Designing an antibody Fv against 8-oxo-dGTP diphosphatase

The target is 8-oxo-dGTP diphosphatase from Myxococcota: MSEQTRKRTLVVAGLMAQDGRVLITQRRADQALPLQWEFPGGKVESGEAPTAALARELTEEIGVTVEVGRIWEVLFHAYPAFDLVMLVYACRIVSGEPRAVEVADVQWVETTRLHEWDILPADRPLVERLVAEGVP

The starting Fv, numbered sequentially along each chain, is: VH: QVQLVQSGAEVKKPGASVKVSCKASGYDSPFYMFHWVRQAPGQGLEWMGRIDYDFEVVKYAPRLQDRVTMTRDTSTSTVYMELSSLRSEDTAVYYCARIDDGDKLDYWGQGTTVTVSS VL: DVVMTQSPLSLPVTLGQPASISCKSSQSLQLRNGNALLHWFQQRPGQSPRRLIYKGSNRDSGVPDRFSGSGSGTDFTLKISRVEAEDVGVYYCMQTGDLTYTFGQGTRLEIK

All structures and binding outcomes here are computed predictions, and none has been checked by experiment.

The first candidate combines heavy-chain P30I/D52F with light-chain L31K. Predicted affinity falls sharply. In the starting design, heavy-chain P30 rests on target T9 and F82, heavy-chain D52 hydrogen-bonds to the backbone of target L33, and light-chain L31 only grazes the surface. The candidate cannot be placed reliably on the target, so its contacts are unknown, and the start remains the parent.

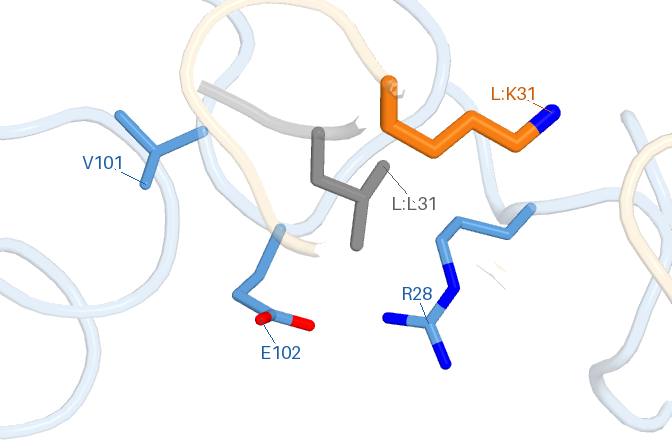
Light-chain L31K, overlaid on the parent's pose near target R28, V101 and E102, with the old side chain gray, the new one orange and target residues blue. The close-ups each come from a single predicted structure, whose polar contacts are dashed; only those that persist from model to model count as bonds in the text.

Next comes heavy-chain D52I with light-chain L99T, and predicted binding is much weaker, again without a trustworthy pose. Isoleucine cannot make the aspartate's hydrogen bond, while threonine offers less hydrophobic surface where leucine meets target A29, P34 and L35. Either loss could matter.

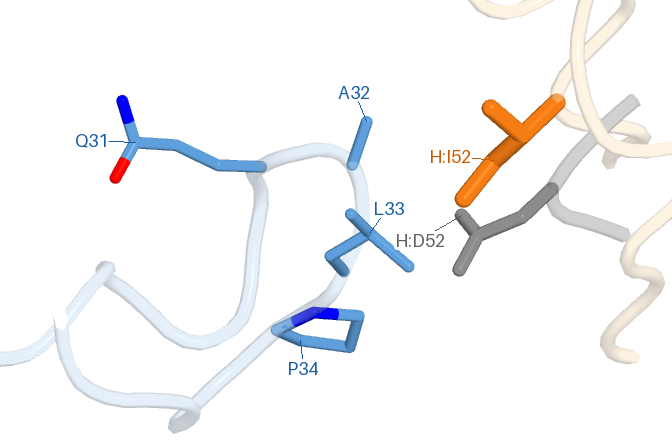
Heavy-chain D52I beside target Q31, A32, L33 and P34.

Heavy-chain P30T with light-chain Y101L is predicted to be advantageous. The threonine, in CDR-H1, keeps proline's contact with target F82 and adds hydrogen bonds to target T9 and, through its own backbone, K43. These plausibly outweigh the contact with target D30 that disappears with the light-chain tyrosine. This candidate becomes the parent.

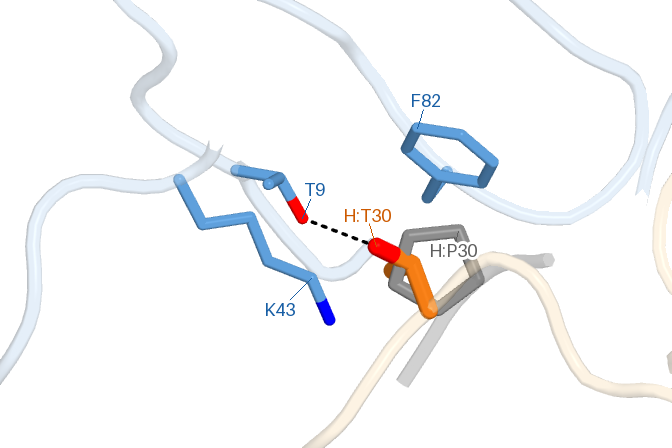
Heavy-chain P30T with target T9, K43 and F82.

With heavy-chain R50G/D54N, predicted affinity drops steeply. In the parent's CDR-H2, the arginine hydrogen-bonds to the backbone of target A29 and the aspartate lies against target F82. Glycine has no side chain to make that bond, but no dependable pose emerges to show what happens.

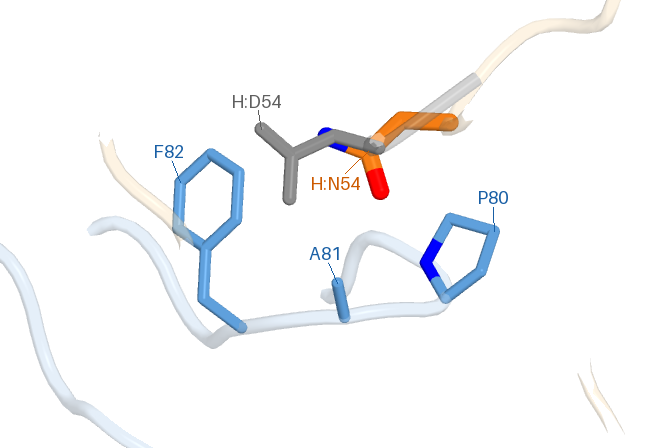
Heavy-chain D54N near target P80, A81 and F82.

Heavy-chain S29D/M33I plus light-chain L101F makes predicted binding much stronger. The aspartate turns a glancing contact into a salt bridge with target K43, the isoleucine keeps methionine's packing against target Q31 and A32, and the phenylalanine returns an aromatic ring to target D30. Nearby, heavy-chain F31 reaches target L84 and heavy-chain R50 gains a bond to the backbone of target Q31. Charge pairing and a closer fit may both contribute, and all three swaps carry forward.

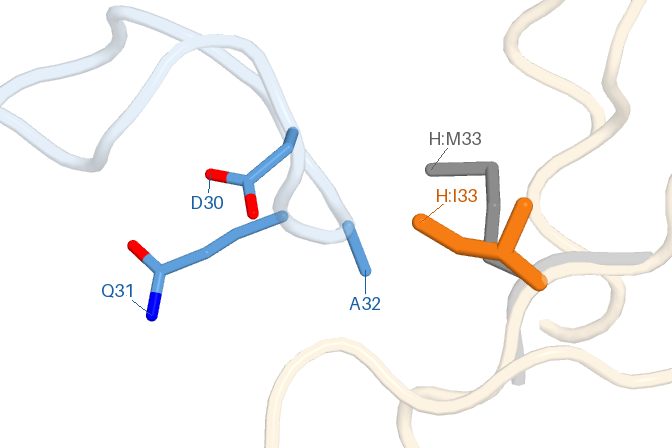
Heavy-chain M33I beside target D30, Q31 and A32.

Pairing heavy-chain Y32Q with light-chain N33S raises predicted affinity. The serine, in CDR-L1, preserves the hydrogen bond to target E102 and gains a backbone-to-backbone bond with target V101, perhaps because a shorter side chain lets the loops approach. Heavy-chain position 32 has no lasting target contact before or after. Both swaps join the parent.

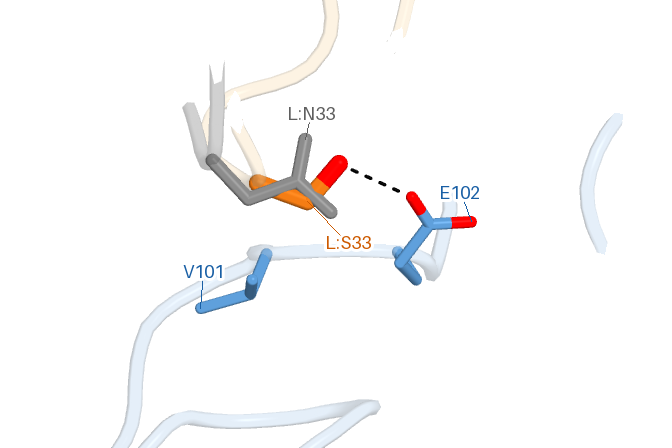
Light-chain N33S with target V101 and E102.

Heavy-chain T30V/F55Y is predicted to be damaging. Valine resembles threonine in shape but lacks its hydroxyl, and the bonds to target T9 and K43 vanish. The tyrosine finds a hydrogen bond to target H77 but gives up target A32 and F82, while heavy-chain D101 loses its salt bridge to target R28. The new bond apparently does not cover these losses, and the parent stays.

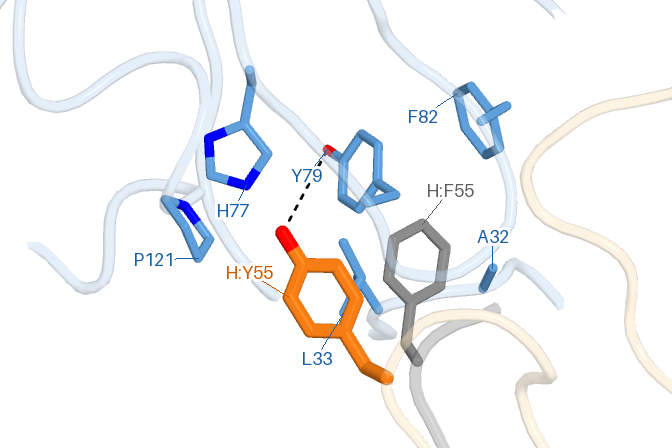
Heavy-chain F55Y among target A32, L33, H77, Y79, F82 and P121.

For heavy-chain F55V with light-chain T96I, predicted binding is weaker. Valine still touches target L33 and Y79 but not A32 or F82, suggesting that it is too small to span this hydrophobic patch. Heavy-chain T30 also loses its hydrogen bonds, whereas the light-chain isoleucine meets target D30 as threonine does.

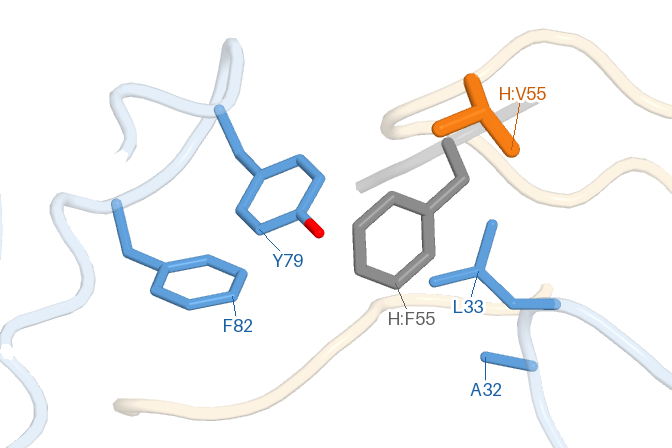
Heavy-chain F55V with target A32, L33, Y79 and F82.

Combining heavy-chain D54G and light-chain S33R lowers predicted affinity greatly. Glycine only brushes target F82, where the aspartate is packed. The arginine lies against target R99 and gives up serine's bonds to target V101 and E102, probably a poor trade given the two positive charges.

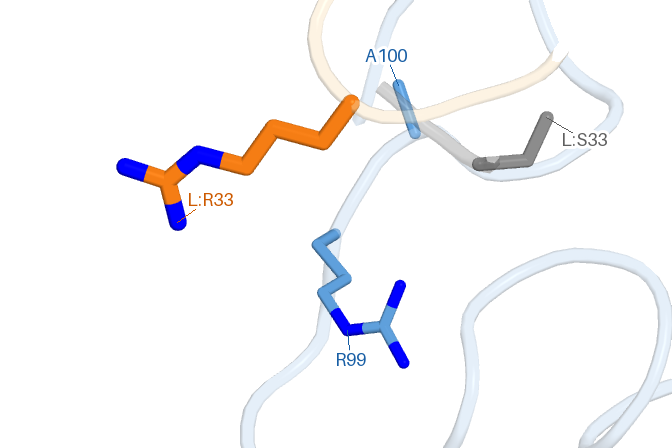
Light-chain S33R near target R99 and A100, with the parent overlaid on the candidate's pose.

Heavy-chain D29P with light-chain N35R/L99F is predicted to be highly damaging. Proline has neither a charge nor a backbone NH, and both the salt bridge to target K43 and the backbone bond to target K7 are lost. On the light chain, arginine converts a hydrogen bond with target E102 into a salt bridge, and phenylalanine keeps leucine's partners. The CDR-H1 losses look the likeliest cause, though the proline is not tested alone.

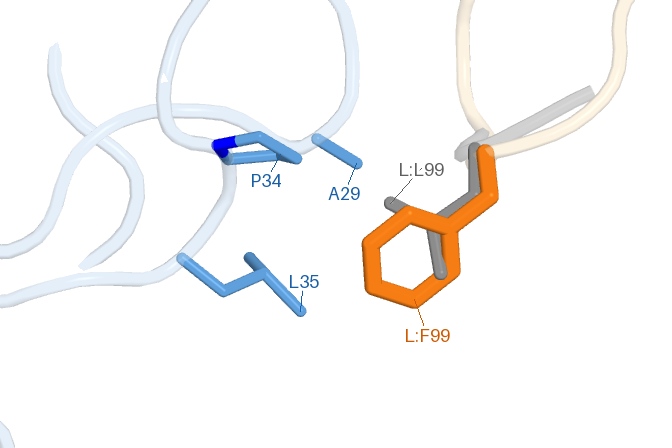
Light-chain L99F beside target A29, P34 and L35.

Heavy-chain D54E and light-chain L31V together leave predicted binding far weaker. The longer glutamate adds target Y79 and P80 to its contact with F82, and the valine touches target E102 where leucine touches R28. Meanwhile heavy-chain T30 loses its hold on target T9, K43 and F82, so even conservative swaps may shift the wider interface.

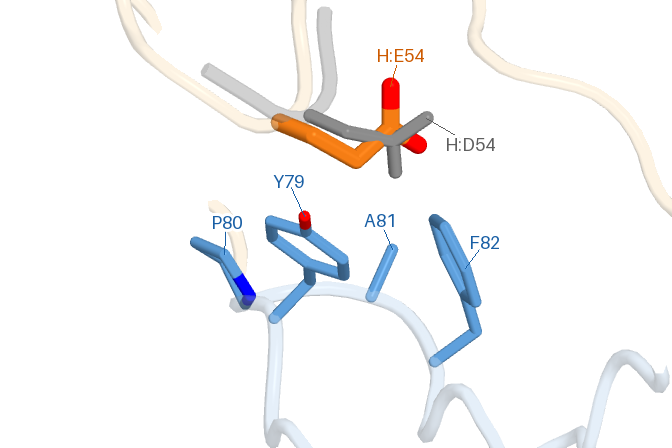
Heavy-chain D54E with target Y79, P80, A81 and F82.

With heavy-chain D52M/D101H and light-chain S33K, predicted affinity falls a long way. Methionine touches target A32 and P34 but drops the bond to the L33 backbone. Histidine, in CDR-H3, forfeits the salt bridge to target R28 and a hydrogen bond to Q31, and lysine loses serine's bonds to target V101 and E102. Packing seems a poor substitute for these polar links.

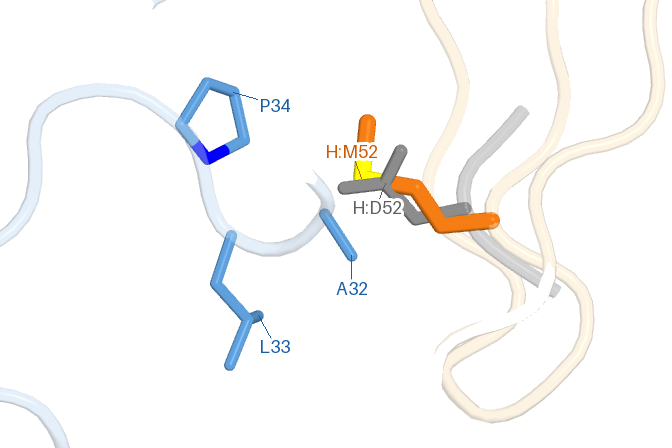
Heavy-chain D52M beside target A32, L33 and P34.

Heavy-chain T30G with light-chain R32P is predicted to be tolerated, with binding about unchanged. Glycine gives up threonine's bonds, but the backbone of heavy-chain D29 picks up target T9. The proline rests on target V101 and removes a positive charge near target R99. Gains and losses may cancel, and the parent is kept.

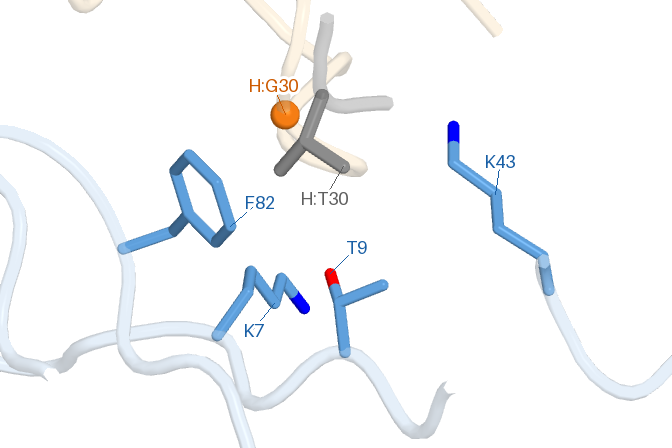
Heavy-chain T30G with target K7, T9, K43 and F82.

Predicted binding for heavy-chain T30F with light-chain F101L is weaker. The new phenylalanine touches target T9 and F82 without threonine's hydrogen bonds, and the leucine loses steady contact with target D30. That leucine is also part of an earlier improvement, so its share of the cost is unclear.

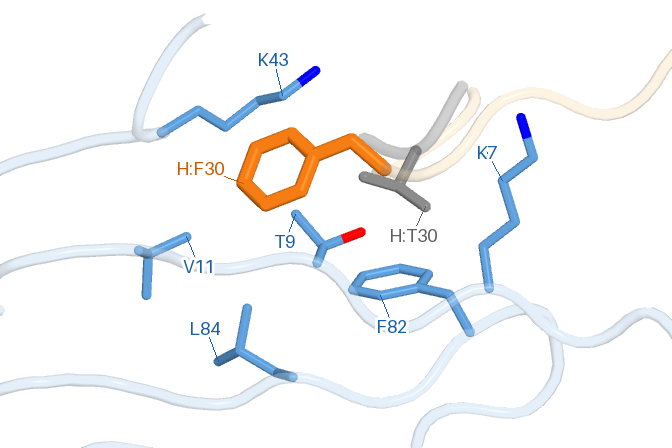
Heavy-chain T30F among target K7, T9, V11, K43, F82 and L84.

Heavy-chain D28S/R50L/V57I brings a large fall in predicted affinity. Serine gains a hydrogen bond to target K7, and isoleucine extends valine's packing from target P34 to L33. Leucine, however, cannot replace arginine's bonds to the backbone of target A29 and Q31, and light-chain L99 slips off target A29 and P34. The looser grip on this loop probably dominates.

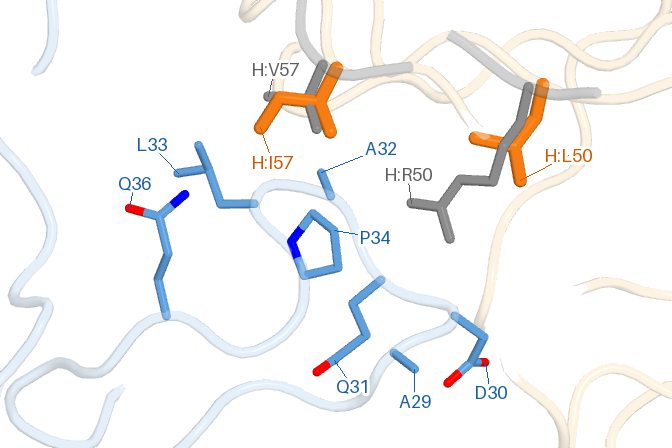
Heavy-chain V57I and R50L along target A29 to P34 and Q36.

Heavy-chain Y53F with light-chain S33R is predicted to be damaging. The tyrosine only skims target A81, so little direct contact is at stake there. The arginine again abandons serine's bonds and sits by the like-charged target R99, which seems the likelier cost despite a new salt bridge from light-chain R32 to target D105.

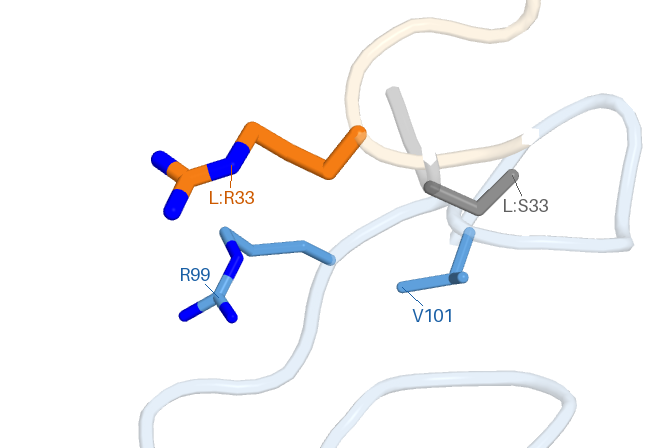
Light-chain S33R near target R99 and V101, with the parent overlaid on the candidate's pose.

Light-chain N35R/T96N/F101H gives much weaker predicted binding. The arginine forms a salt bridge with target E102 and the asparagine stays against target D30, but the histidine has no stable contact. Light-chain L31 and L37 also come away from target R28, suggesting that the fit suffers more than the new charge pair helps.

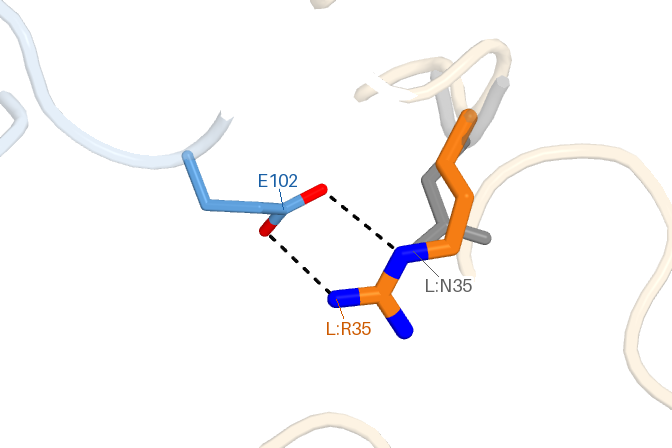
Light-chain N35R with target E102.

The best design overall carries heavy-chain S29D/P30T/Y32Q/M33I and light-chain N33S/Y101F. Its interface is modelled with confidence, and its predicted binding is much stronger than that of the start.

Its sequence is: VH: QVQLVQSGAEVKKPGASVKVSCKASGYDDTFQIFHWVRQAPGQGLEWMGRIDYDFEVVKYAPRLQDRVTMTRDTSTSTVYMELSSLRSEDTAVYYCARIDDGDKLDYWGQGTTVTVSS VL: DVVMTQSPLSLPVTLGQPASISCKSSQSLQLRSGNALLHWFQQRPGQSPRRLIYKGSNRDSGVPDRFSGSGSGTDFTLKISRVEAEDVGVYYCMQTGDLTFTFGQGTRLEIK

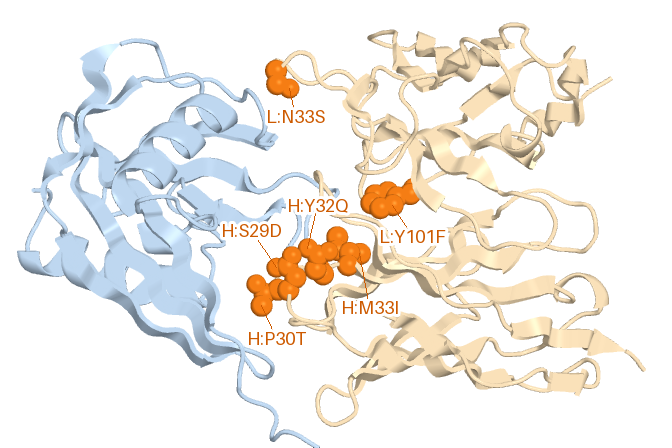
The whole final complex, with the target pale blue, the Fv pale orange and side chains that differ from the start as orange spheres.

The predictions favor a binder that holds the target loop from R28 to L35 with both polar bonds and close packing, though swaps made in groups leave each position's role an inference. On the heavy chain, that means R50 and D52 for the loop's backbone, D101 for target R28, and hydrophobic F31, I33 and F55 alongside. Both phenylalanines also reach target F82, as does the short heavy-chain D54. On the light chain, it means leucines at 31 and 99 and phenylalanine at 101.

Around that loop, the predictions favor an acidic heavy-chain residue 29 facing target K43, threonine at heavy-chain 30 (glycine is tolerated in one pairing), and small polar light-chain residues 33 and 35 for target V101 and E102. They disfavor candidates that replace heavy-chain R50, D52 or D54, put hydrophobic side chains at heavy-chain 30, or put long basic ones at light-chain 33 or 35, even when a new salt bridge forms.